# Redesigning an antibody against a tail tube GTA-gp10-like protein

The target is the tail tube GTA-gp10-like protein from Defluviimonas denitrificans.

Target sequence: MASFFREIMIAWKGVDYPVTASMRLLQRIESRGISLPSMVTNILRGEAQTSHMAYALWVLLVSAGADGVTEEEIYAVLMGASPEEIGPLRDGLILALSPAEIDGKKTDASD

Starting antibody Fv, numbered sequentially along each chain: VH: QVQLVESGGGLVKPGGSLRLSCVSSGFDIESTIMSWVRQAPGGGLEWVANIIIVLDEIYYVDSVKGRFTSSRDNTKNSLFLQLNSLRAEDTGIYYCTRLGQDYDNWGQGTLVTVSS VL: DVVLTQSPLSLPVILGQPASISCRSSQSLLSSNGNTMLNWFQQRPGQSPRRLIYKASNRDSGVPERFSGSGSGTDFTLEISRVEAEDVGIYYCMQYLDYPYTFGQGTKVEIK

Structure prediction before any mutation:
């Protein structure tokens, strides 16, 4: 089965979870009023709202079989983490929420 | 273990071309903003370009627009910078880096010398 | 373009004494999300730059506590409370609020 979204390993508390987004999961995240394009842009700029990241990660980790994980627990970890500690979670979130690029080279785009 | 390795620098005459490579490991180049920064003789740093693969966006400093083109090969986790119509003021060490993010990773740089 | 002006450009220091570097921005670096988009980098001789401080005042992992950043809006300061021999090098501020990203001119720190 071909997937438009890639499978991304997200580590939580030392356990790797294979996360693949779906339209159903994206719609669940958006139902909280989160703009996914804005969240991805803000994550890339280091300006993401921690509560939005926590909810998105919670949705994805639970969908991948993480048991007993709560949104509040993820929020607390994100608030207390250094950039180095947050980085892998943010990278995983960006990749999980972004469609896979079709193989082949992309040319540069000008402003 | 994150690693960034630049290559492709060299000596060229004004008007010449070079192609720089940045081979990355330990992270996926699609997950971050990738940047080119150059350092002139005498020490000044200048941001050259940002490449944001998941947004399909590329930004250049004005002095290189139309002359430099960045590209990538995601299967090799590699970034490229094509330097065309080179001028003496383009001389410097070119770094591949992740700027303005939660990460701080820089390659060792590759030297470009533009001289008659 | 946002212009960053560092002062001083050359800073001879005495081991064990404090040192201070100023960075002034031609525009406020406060983002609409409340973040101050200014970083400080150190470049030791023969090495690539290394980030010391992000978002004006946050020390990067593994950076000694003797380094601190402060300031907001347009005026920023990097302080070294007790200079060590390993602190020799060039220090740059950088803004990433708006394109093009820009650096200060650099401050060369050297031991007297």
């Amino acid at each position: 089965m071909a997937s438009f979204f890639r499978e991304i390993m997200i580590a939580w508390k030392g356990v790797d979870y294979p996360v693949t987004a779906s339209m159903r999961l994206l719609q669940r995240i958006e139902s909280r009023g989160i703009s996914l394009p804005s969240m991805v842009t803000n994550i890339l700029r280091g300006e993401a709202q921690t509560s939005h990241m926590a909810y998105a990660l919670w949705v994805l980790l639970v969908s991948a079989g993480a048991d007993g994980v709560t949104e509040e627990e993820i929020y607390a970890v994100l608030m207390g983490a250094s950039p180095e500690e947050i980085g892998p979670l943010r990278d995983g979130l960006i990749l999980a929420l972004s469609p896979a690029e079709i193989d082949g080279k992309k040319t540069d785009a000008s402003d | 273990q994150v690693q960034l390795v630049e290559s492709g620098g060299g000596l060229v005459k004004p008007g010449g071309s070079l192609r720089l490579s940045c081979v990355s490991s330990g992270f996926d180049i699609e997950s971050t903003i990738m940047s080119w920064v150059r350092q002139a003789p005498g020490g000044g740093l200048e941001w050259v370009a940002n490449i944001i693969i998941v947004l399909d966006e590329i930004y250049y400093v004005d002095s290189v627009k139309g002359r430099f083109t960045s590209s990538r090969d995601n299967t090799k986790n590699s970034l490229f910078l094509q330097l065309n119509s080179l001028r003496a003021e383009d001389t410097g060490i070119y770094y591949c880096t992740r700027l303005g993010q939660d990460y701080d990773n820089w390659g060792q740089g590759t030297l470009v010398t533009v001289s008659s | 373009d946002v212009v960053l002006t560092q002062s001083p450009l050359s800073l001879p220091v005495i081991l064990g004494q404090p040192a201070s570097i100023s960075c002034r921005s031609s525009q406020s670096l406060l983002s609409s999300n409340g973040n101050t988009m200014l970083n400080w980098f150190q470049q030791r001789p023969g090495q690539s730059p290394r980030r010391l401080i992000y978002k004006a005042s946050n020390r990067d992992s593994g950076v000694p506590e003797r380094f601190s950043g402060s300031g907001s809006g347009t005026d920023f300061t990097l302080e070294i409370s007790r200079v060590e021999a390993e602190d020799v090098g060039i220090y740059y501020c950088m803004q990433y609020l708006d394109y093009p990203y820009t650096f200060g001119q650099g401050t060369k720190v050297e031991i007297k």

All structures here are computed, and every binding outcome is a prediction drawn from them rather than a measurement.

## Heavy-chain I to Y at position 53, L to S at 55 and D to Y at 102

The starting antibody is the first baseline. Its I53 grazes target E101, L55 rests on target L44, and D102 lies against target P83 and R90, forming a salt bridge with the arginine.

Predicted affinity decreases sharply, and the mutant has no reliable binding pose. Lost hydrophobic contact and lost charge pairing are both possible causes.

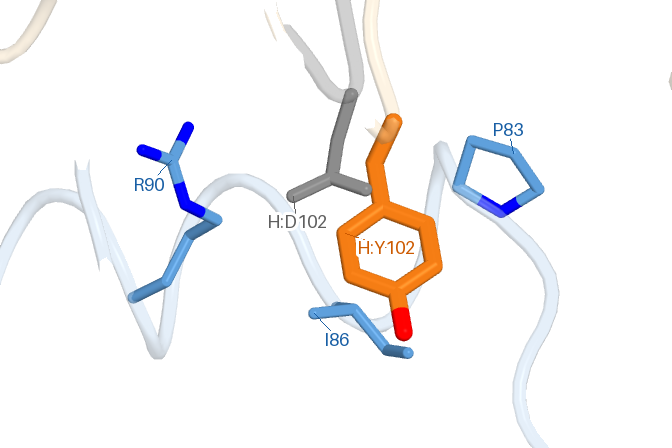
Heavy-chain D to Y at position 102 near target P83, I86 and R90, with the old side chain gray, the new one orange and the target blue. In every panel, a dashed line is a polar contact in that particular model; the text goes by what most predictions agree on, which may be fewer bonds.

## Light-chain N to T at position 33, M to W at 37 and K to Y at 55

N33 and M37 both lean on target E47, while K55 donates a hydrogen bond to the backbone of target G46.

The result is a large predicted loss, with no trustworthy model of the complex. Two new aromatic side chains may crowd this target loop.

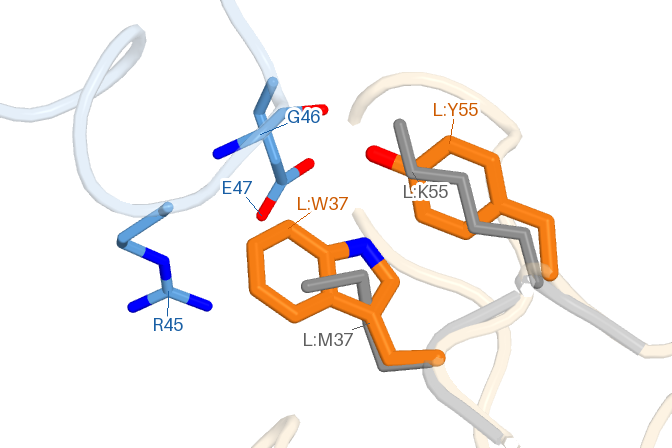
Light-chain M to W at position 37 and K to Y at 55, overlaid on the baseline pose near target R45, G46 and E47.

## Heavy-chain I to T at position 58; light-chain Y to L at 54 and L to M at 97

Heavy-chain I58 contacts target D108. Light-chain Y54 sits against target P83, and L97 hydrogen-bonds through its backbone to target R45.

This mutant ranks worse, and its placement is uncertain. Methionine could keep the backbone bond, so suspicion falls more on the smaller side chain at 58 or the lost ring at 54, since aromatic rings pair well with proline.

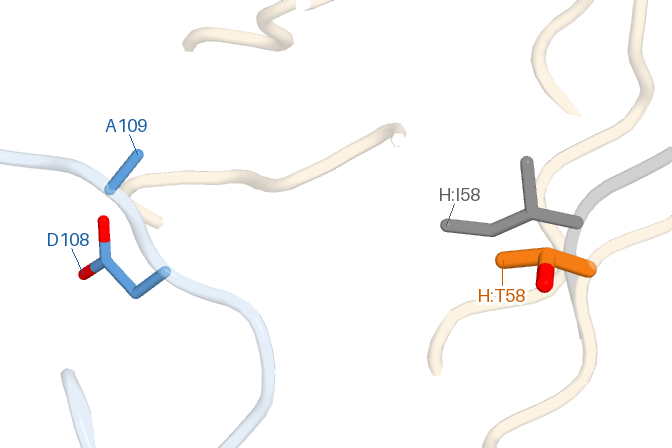
Heavy-chain I to T at position 58 beside target D108 and A109.

## Heavy-chain I to T at position 58, D to F at 102 and Y to S at 103

I58 touches target D108, and D102 meets target P83 and R90. Y103 lies along target G87 and D91, hydrogen-bonding to the glycine's backbone and to the aspartate.

The combination is expected to hurt, and no dependable pose emerges. Glycine leaves room on a helix for a ring to lie close, and serine is probably too short to replace tyrosine there, though the other substitutions may contribute.

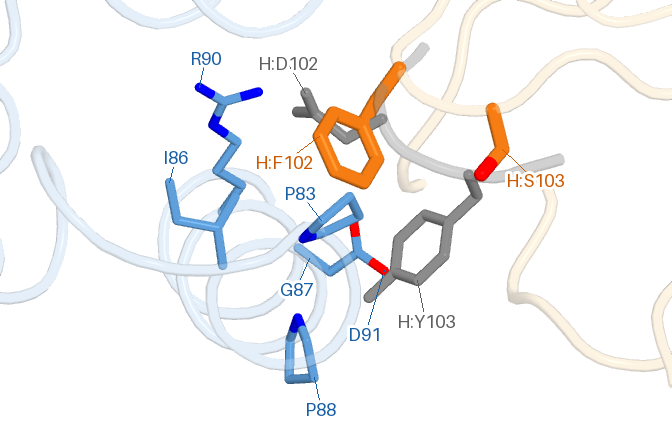
Heavy-chain D to F at position 102 and Y to S at 103 near target P83, G87, R90 and D91.

## Heavy-chain Y to N at position 59 and G to N at 100; light-chain S to V at 31

Neither heavy-chain residue has a consistent target contact. Light-chain S31 hydrogen-bonds to target E47.

Predicted affinity is about the same, so the baseline stays. None of the new side chains engages the target. The pose shifts, bringing heavy-chain D102 against target G87 while light-chain N35, M37 and K55 lose their hold on target G46 and E47. Those loop contacts appear dispensable, at least in the shifted pose.

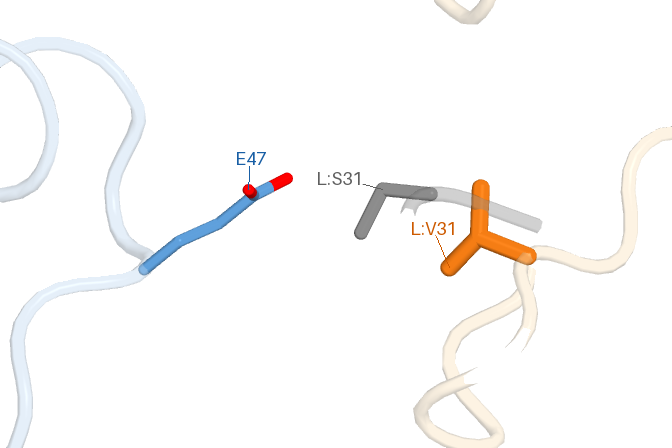
Light-chain S to V at position 31 beside target E47.

## Heavy-chain I to N at position 58; light-chain N to Y at 33 and K to Y at 55

These residues touch target D108, E47 and the G46 backbone, respectively.

The set is computed to be strongly unfavorable, leaving the binding mode unresolved. The tyrosines may be too bulky for the loop, or the polar replacement at heavy-chain 58 may fit poorly.

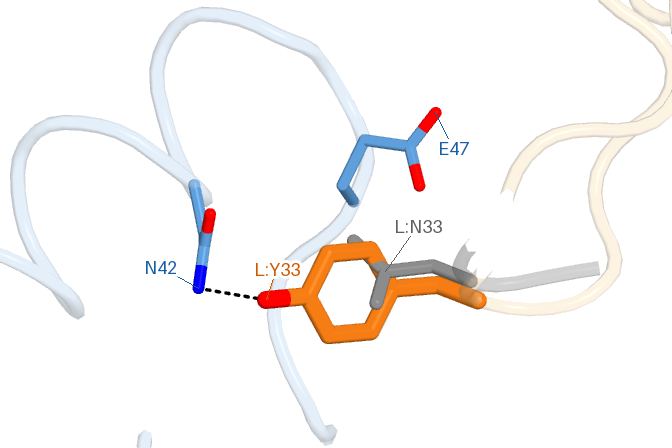
Light-chain N to Y at position 33 near target N42 and E47.

## Heavy-chain Y to K at position 59 and D to N at 102; light-chain S to N at 31

Heavy-chain Y59 has no regular partner, D102 pairs with target R90, and light-chain S31 bonds to target E47.

The mutant ranks far worse and cannot be placed with confidence. Removing a negative charge while adding a positive one could matter, but the contacts do not establish a cause.

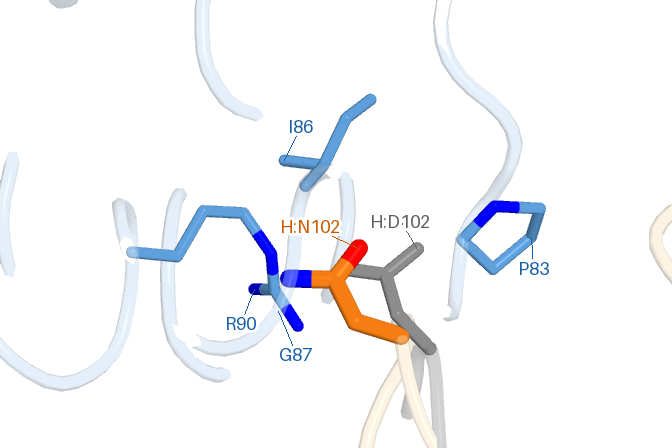
Heavy-chain D to N at position 102, overlaid on the baseline pose near target P83, I86, G87 and R90.

## Heavy-chain I to L at position 33, I to L at 53 and G to M at 100

I33 presses on target L44, I53 brushes target E101, and G100 makes no lasting contact.

Predicted affinity drops steeply, with no credible pose. Leucine branches differently from isoleucine and methionine needs far more room than glycine, so the fit around target L44 may be disturbed.

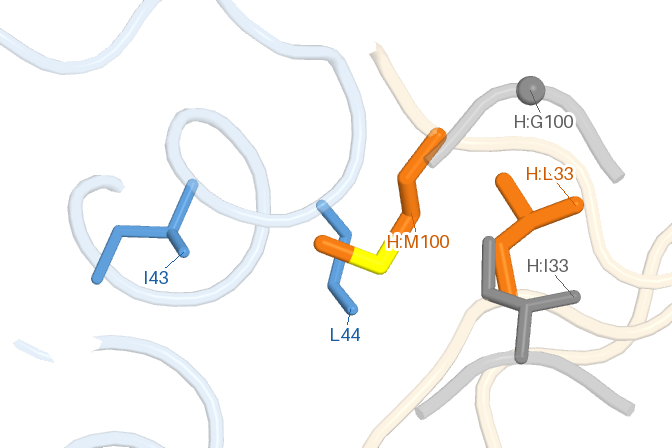
Heavy-chain G to M at position 100 and I to L at 33 near target I43 and L44.

## Heavy-chain D to P at position 56 and I to P at 58; light-chain S to D at 61

Heavy-chain I58 contacts target D108. Heavy-chain D56 and light-chain S61 only skim target A109 and E84, respectively.

A large predicted loss follows, and the model settles on no clear arrangement. The prolines could distort CDR-H2, and the added aspartate could repel target E84.

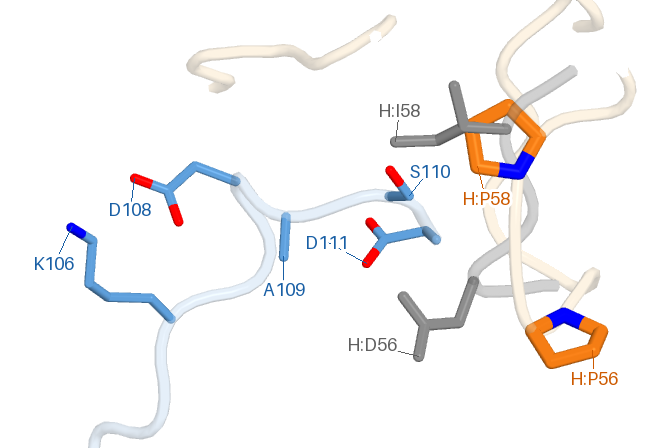
Heavy-chain D to P at position 56 and I to P at 58 near target K106, D108, A109 and D111.

## Heavy-chain L to Y at position 55 and Y to L at 59; light-chain S to D at 31

Heavy-chain L55 rests on target L44, Y59 has no steady partner, and light-chain S31 bonds to target E47.

These substitutions are expected to hurt badly, and the pose is unreliable. Valine was tolerated at light-chain 31, so charge repulsion from E47 is a likelier problem than the missing hydrogen bond. Tyrosine may also fit poorly against L44.

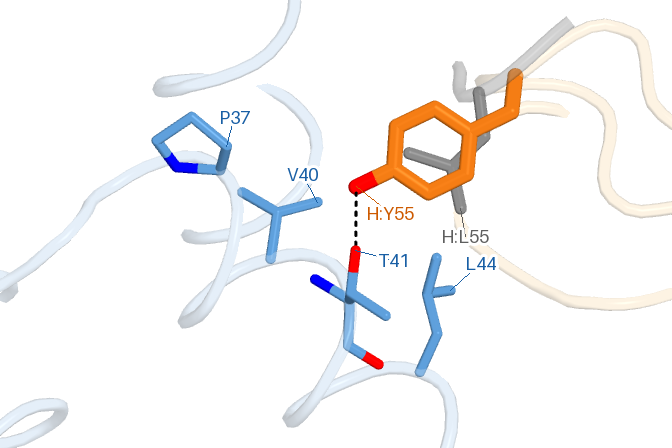
Heavy-chain L to Y at position 55 near target P37, V40, T41 and L44.

## Heavy-chain E to L at position 30, S to A at 31 and T to V at 32

In CDR-H1, E30 forms a salt bridge with target R6 but also sits near the like-charged target E101. S31 contacts target D91 and L95, and T32 grazes target L44.

Predicted affinity increases, and this mutant becomes the baseline. L30 now rests on target L95, A31 adds target I94 to the serine's contacts, and V32 only brushes target L44 and D91. Nonpolar side chains probably suit this hydrophobic helix face, and relief from E101 repulsion may offset the lost salt bridge. The credit belongs to the set.

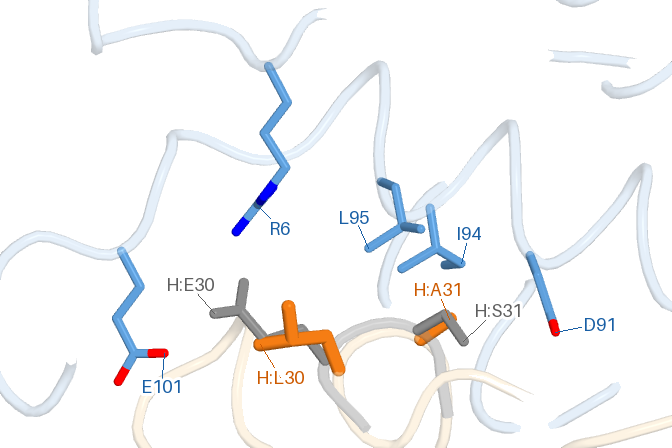
Heavy-chain E to L at position 30 and S to A at 31 near target R6, D91, I94, L95 and E101.

## Heavy-chain L to E at position 30, A to S at 31 and Y to S at 103

L30 touches target L95, A31 meets target D91, I94 and L95, and Y103 lies on target G87. The first two substitutions restore the starting residues.

This mutant ranks far below the baseline and lacks a convincing pose. It probably gives up the nonpolar fit at L95 along with the ring over G87, and their shares cannot be separated.

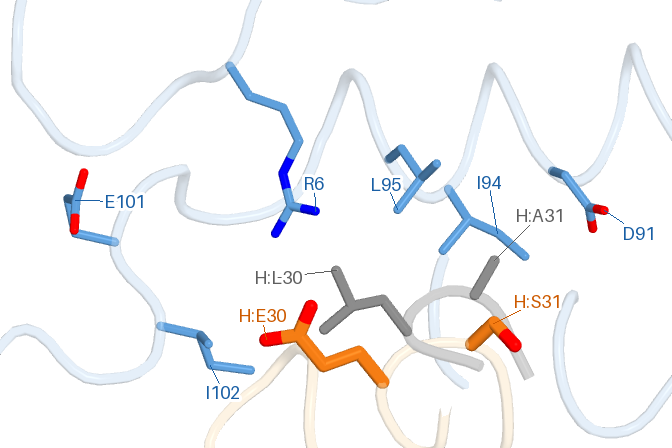
Heavy-chain L to E at position 30 and A to S at 31 near target R6, D91, I94, L95 and E101.

## Heavy-chain I to W at position 33; light-chain N to D at 35 and Y to L at 101

Heavy-chain I33 contacts target L44. Light-chain N35 hydrogen-bonds to target E47, and Y101 just reaches target R45.

The changes are computed to be highly unfavorable, with no well-defined complex. Both replacements tried at heavy-chain 33 accompany losses, suggesting a shape-sensitive site, though aspartate beside target E47 could also be responsible.

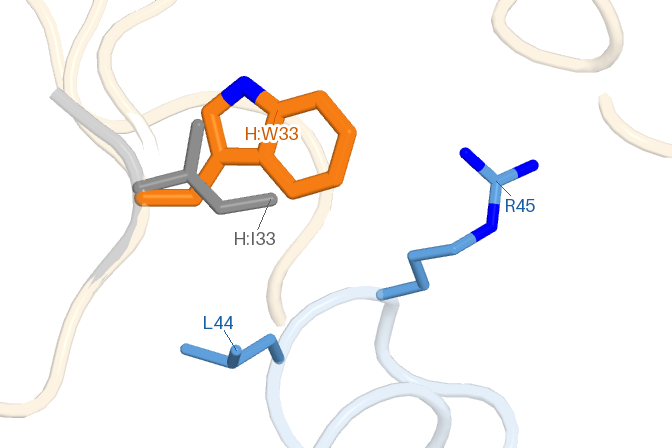
Heavy-chain I to W at position 33, overlaid on the baseline pose near target L44 and R45.

## Heavy-chain A to L at position 31, V to M at 32 and D to Y at 102

A31 touches target D91, I94 and L95, V32 skims target L44 and D91, and D102 makes its salt bridge with target R90.

Predicted affinity is essentially unchanged, and the baseline stands. L31 keeps the alanine's contacts and adds a backbone hydrogen bond to R90, M32 grazes L44, and Y102 rests on target P83. Heavy-chain L30 leaves target L95, and heavy-chain L55 moves from target L44 to V40.

Gains and losses seem to cancel. The salt bridge is apparently replaceable here, so it may not explain the earlier losses involving position 102.

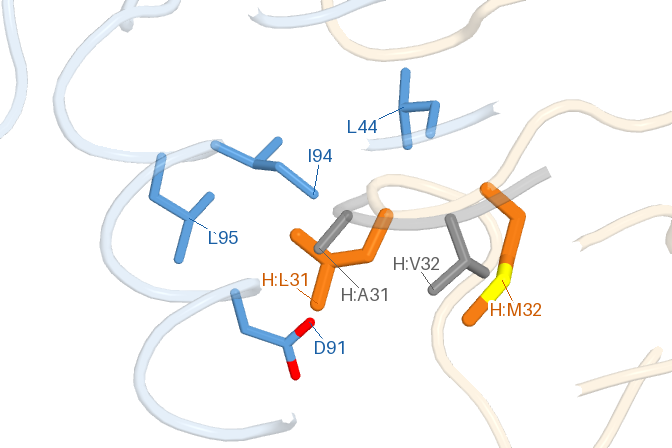
Heavy-chain A to L at position 31 and V to M at 32 near target L44, D91, I94 and L95.

## Heavy-chain Q to L at position 101; light-chain Y to F at 99 and P to R at 100

In the current baseline, heavy-chain Q101 only brushes target L44 and R90. Neither light-chain residue has a consistent target contact.

The mutant brings a large predicted gain and becomes the baseline. Heavy-chain L101 nestles against L44 and R90 and hydrogen-bonds to R90 through its backbone. Light-chain F99 settles on target L44 and R45, while R100 finds no steady partner.

Elsewhere, heavy-chain R98 gains a salt bridge with target D91, L55 reaches target T41, and D102 contacts target P83. Heavy-chain A31 loses target I94, and light-chain S31 and M37 release target E47. Surrounding L44 with nonpolar side chains from both chains is the likely benefit, although no substitution is tested alone.

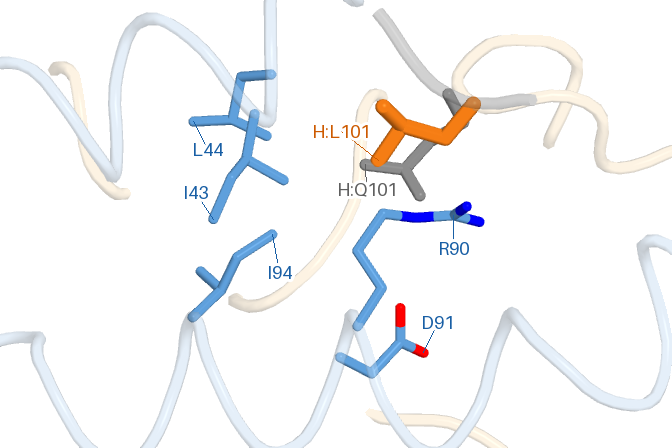
Heavy-chain Q to L at position 101 near target I43, L44, R90, D91 and I94.

## Heavy-chain D to R at position 102; light-chain N to G at 33 and N to Q at 35

Heavy-chain D102 now rests on target P83. Light-chain N33 lies against target E47 and hydrogen-bonds to the backbones of target G46 and A48, while N35 grazes G46.

Predicted affinity decreases greatly. R102 and G33 keep only glancing contact with P83 and E47, respectively, and Q35 has no steady partner. Other contacts disappear too, including light-chain Y54 on P83. Glycine cannot supply asparagine's side-chain hydrogen bonds, and arginine may be unwelcome near target R90.

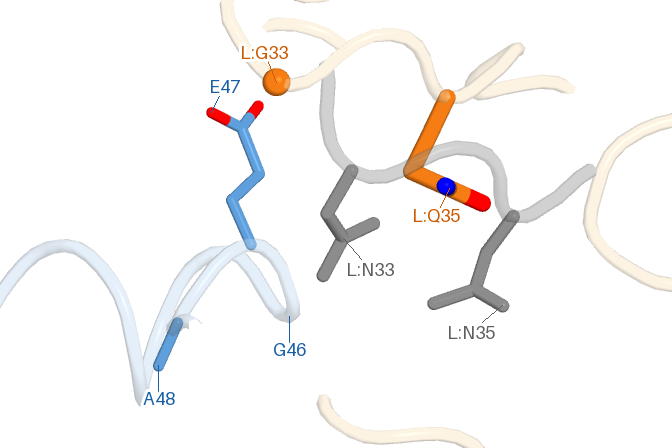
Light-chain N to G at position 33 and N to Q at 35 beside target G46, E47 and A48.

## Heavy-chain L to G at position 55 and Y to W at 103; light-chain D to S at 60

Heavy-chain L55 covers target T41 and L44. Y103 lies on target G87 and hydrogen-bonds to its backbone and to target D91. Light-chain D60 sits near the like-charged target E84.

The mutant ranks much worse. G55 loses the leucine's contacts, W103 stays on G87 without the hydrogen bonds, and heavy-chain V54 slips off target I94. S60 removes the charge conflict, but any benefit is probably outweighed by the lost packing and tyrosine hydroxyl.

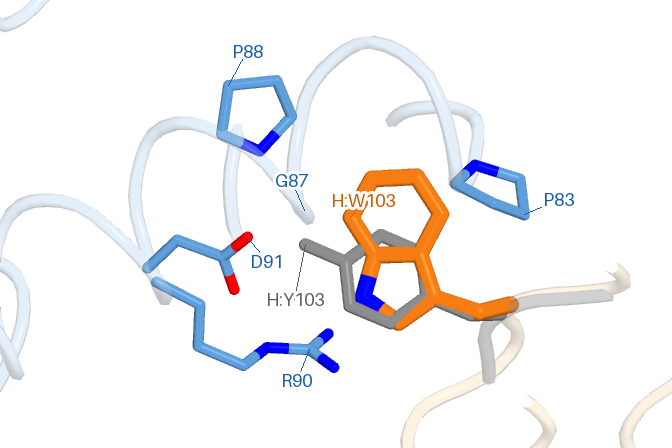
Heavy-chain Y to W at position 103 near target P83, G87, P88, R90 and D91.

## The final design and what this target wants

The best design carries heavy-chain L30, A31, V32 and L101 with light-chain F99 and R100. It ranks far better than the start, and its interface is confidently predicted.

Final sequence: VH: QVQLVESGGGLVKPGGSLRLSCVSSGFDILAVIMSWVRQAPGGGLEWVANIIIVLDEIYYVDSVKGRFTSSRDNTKNSLFLQLNSLRAEDTGIYYCTRLGLDYDNWGQGTLVTVSS VL: DVVLTQSPLSLPVILGQPASISCRSSQSLLSSNGNTMLNWFQQRPGQSPRRLIYKASNRDSGVPERFSGSGSGTDFTLEISRVEAEDVGIYYCMQYLDFRYTFGQGTKVEIK

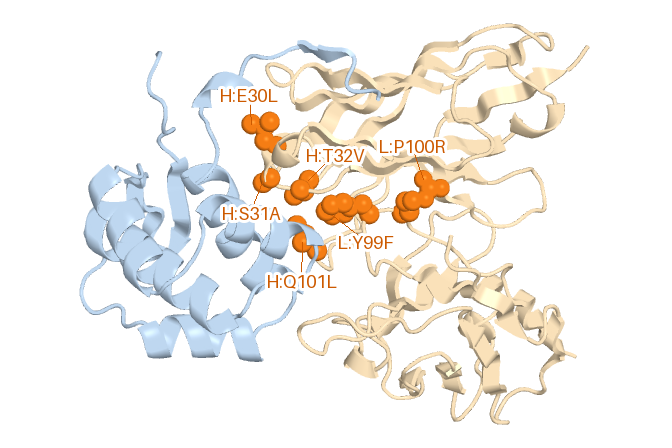
The final complex, with the target pale blue, the antibody pale orange and side chains that differ from the start as orange spheres.

The predictions favor a close-fitting nonpolar surround for target L44, supplied by heavy-chain I33, I52, L55 and L101 and light-chain F99. They also favor nonpolar residues at heavy-chain 30 and 31 against target L95, with heavy-chain V54 on target I94.

Polar contacts complete the modelled interface. Heavy-chain Y103 offers a ring and a hydroxyl to target G87 and D91, heavy-chain R98 pairs with D91, and light-chain N33 bonds to the target's loop backbone at G46 and A48. Light-chain Y54 and heavy-chain D102 rest on target P83, while heavy-chain framework residues 71 to 75 hold the target stretch from I102 to D108.

The predictions argue against replacing heavy-chain I33, L55, I58 or Y103 or light-chain N33, and against adding bulky rings or acidic side chains beside target G46 and E47. Because every mutant combines substitutions, these cautions about single positions remain inferences.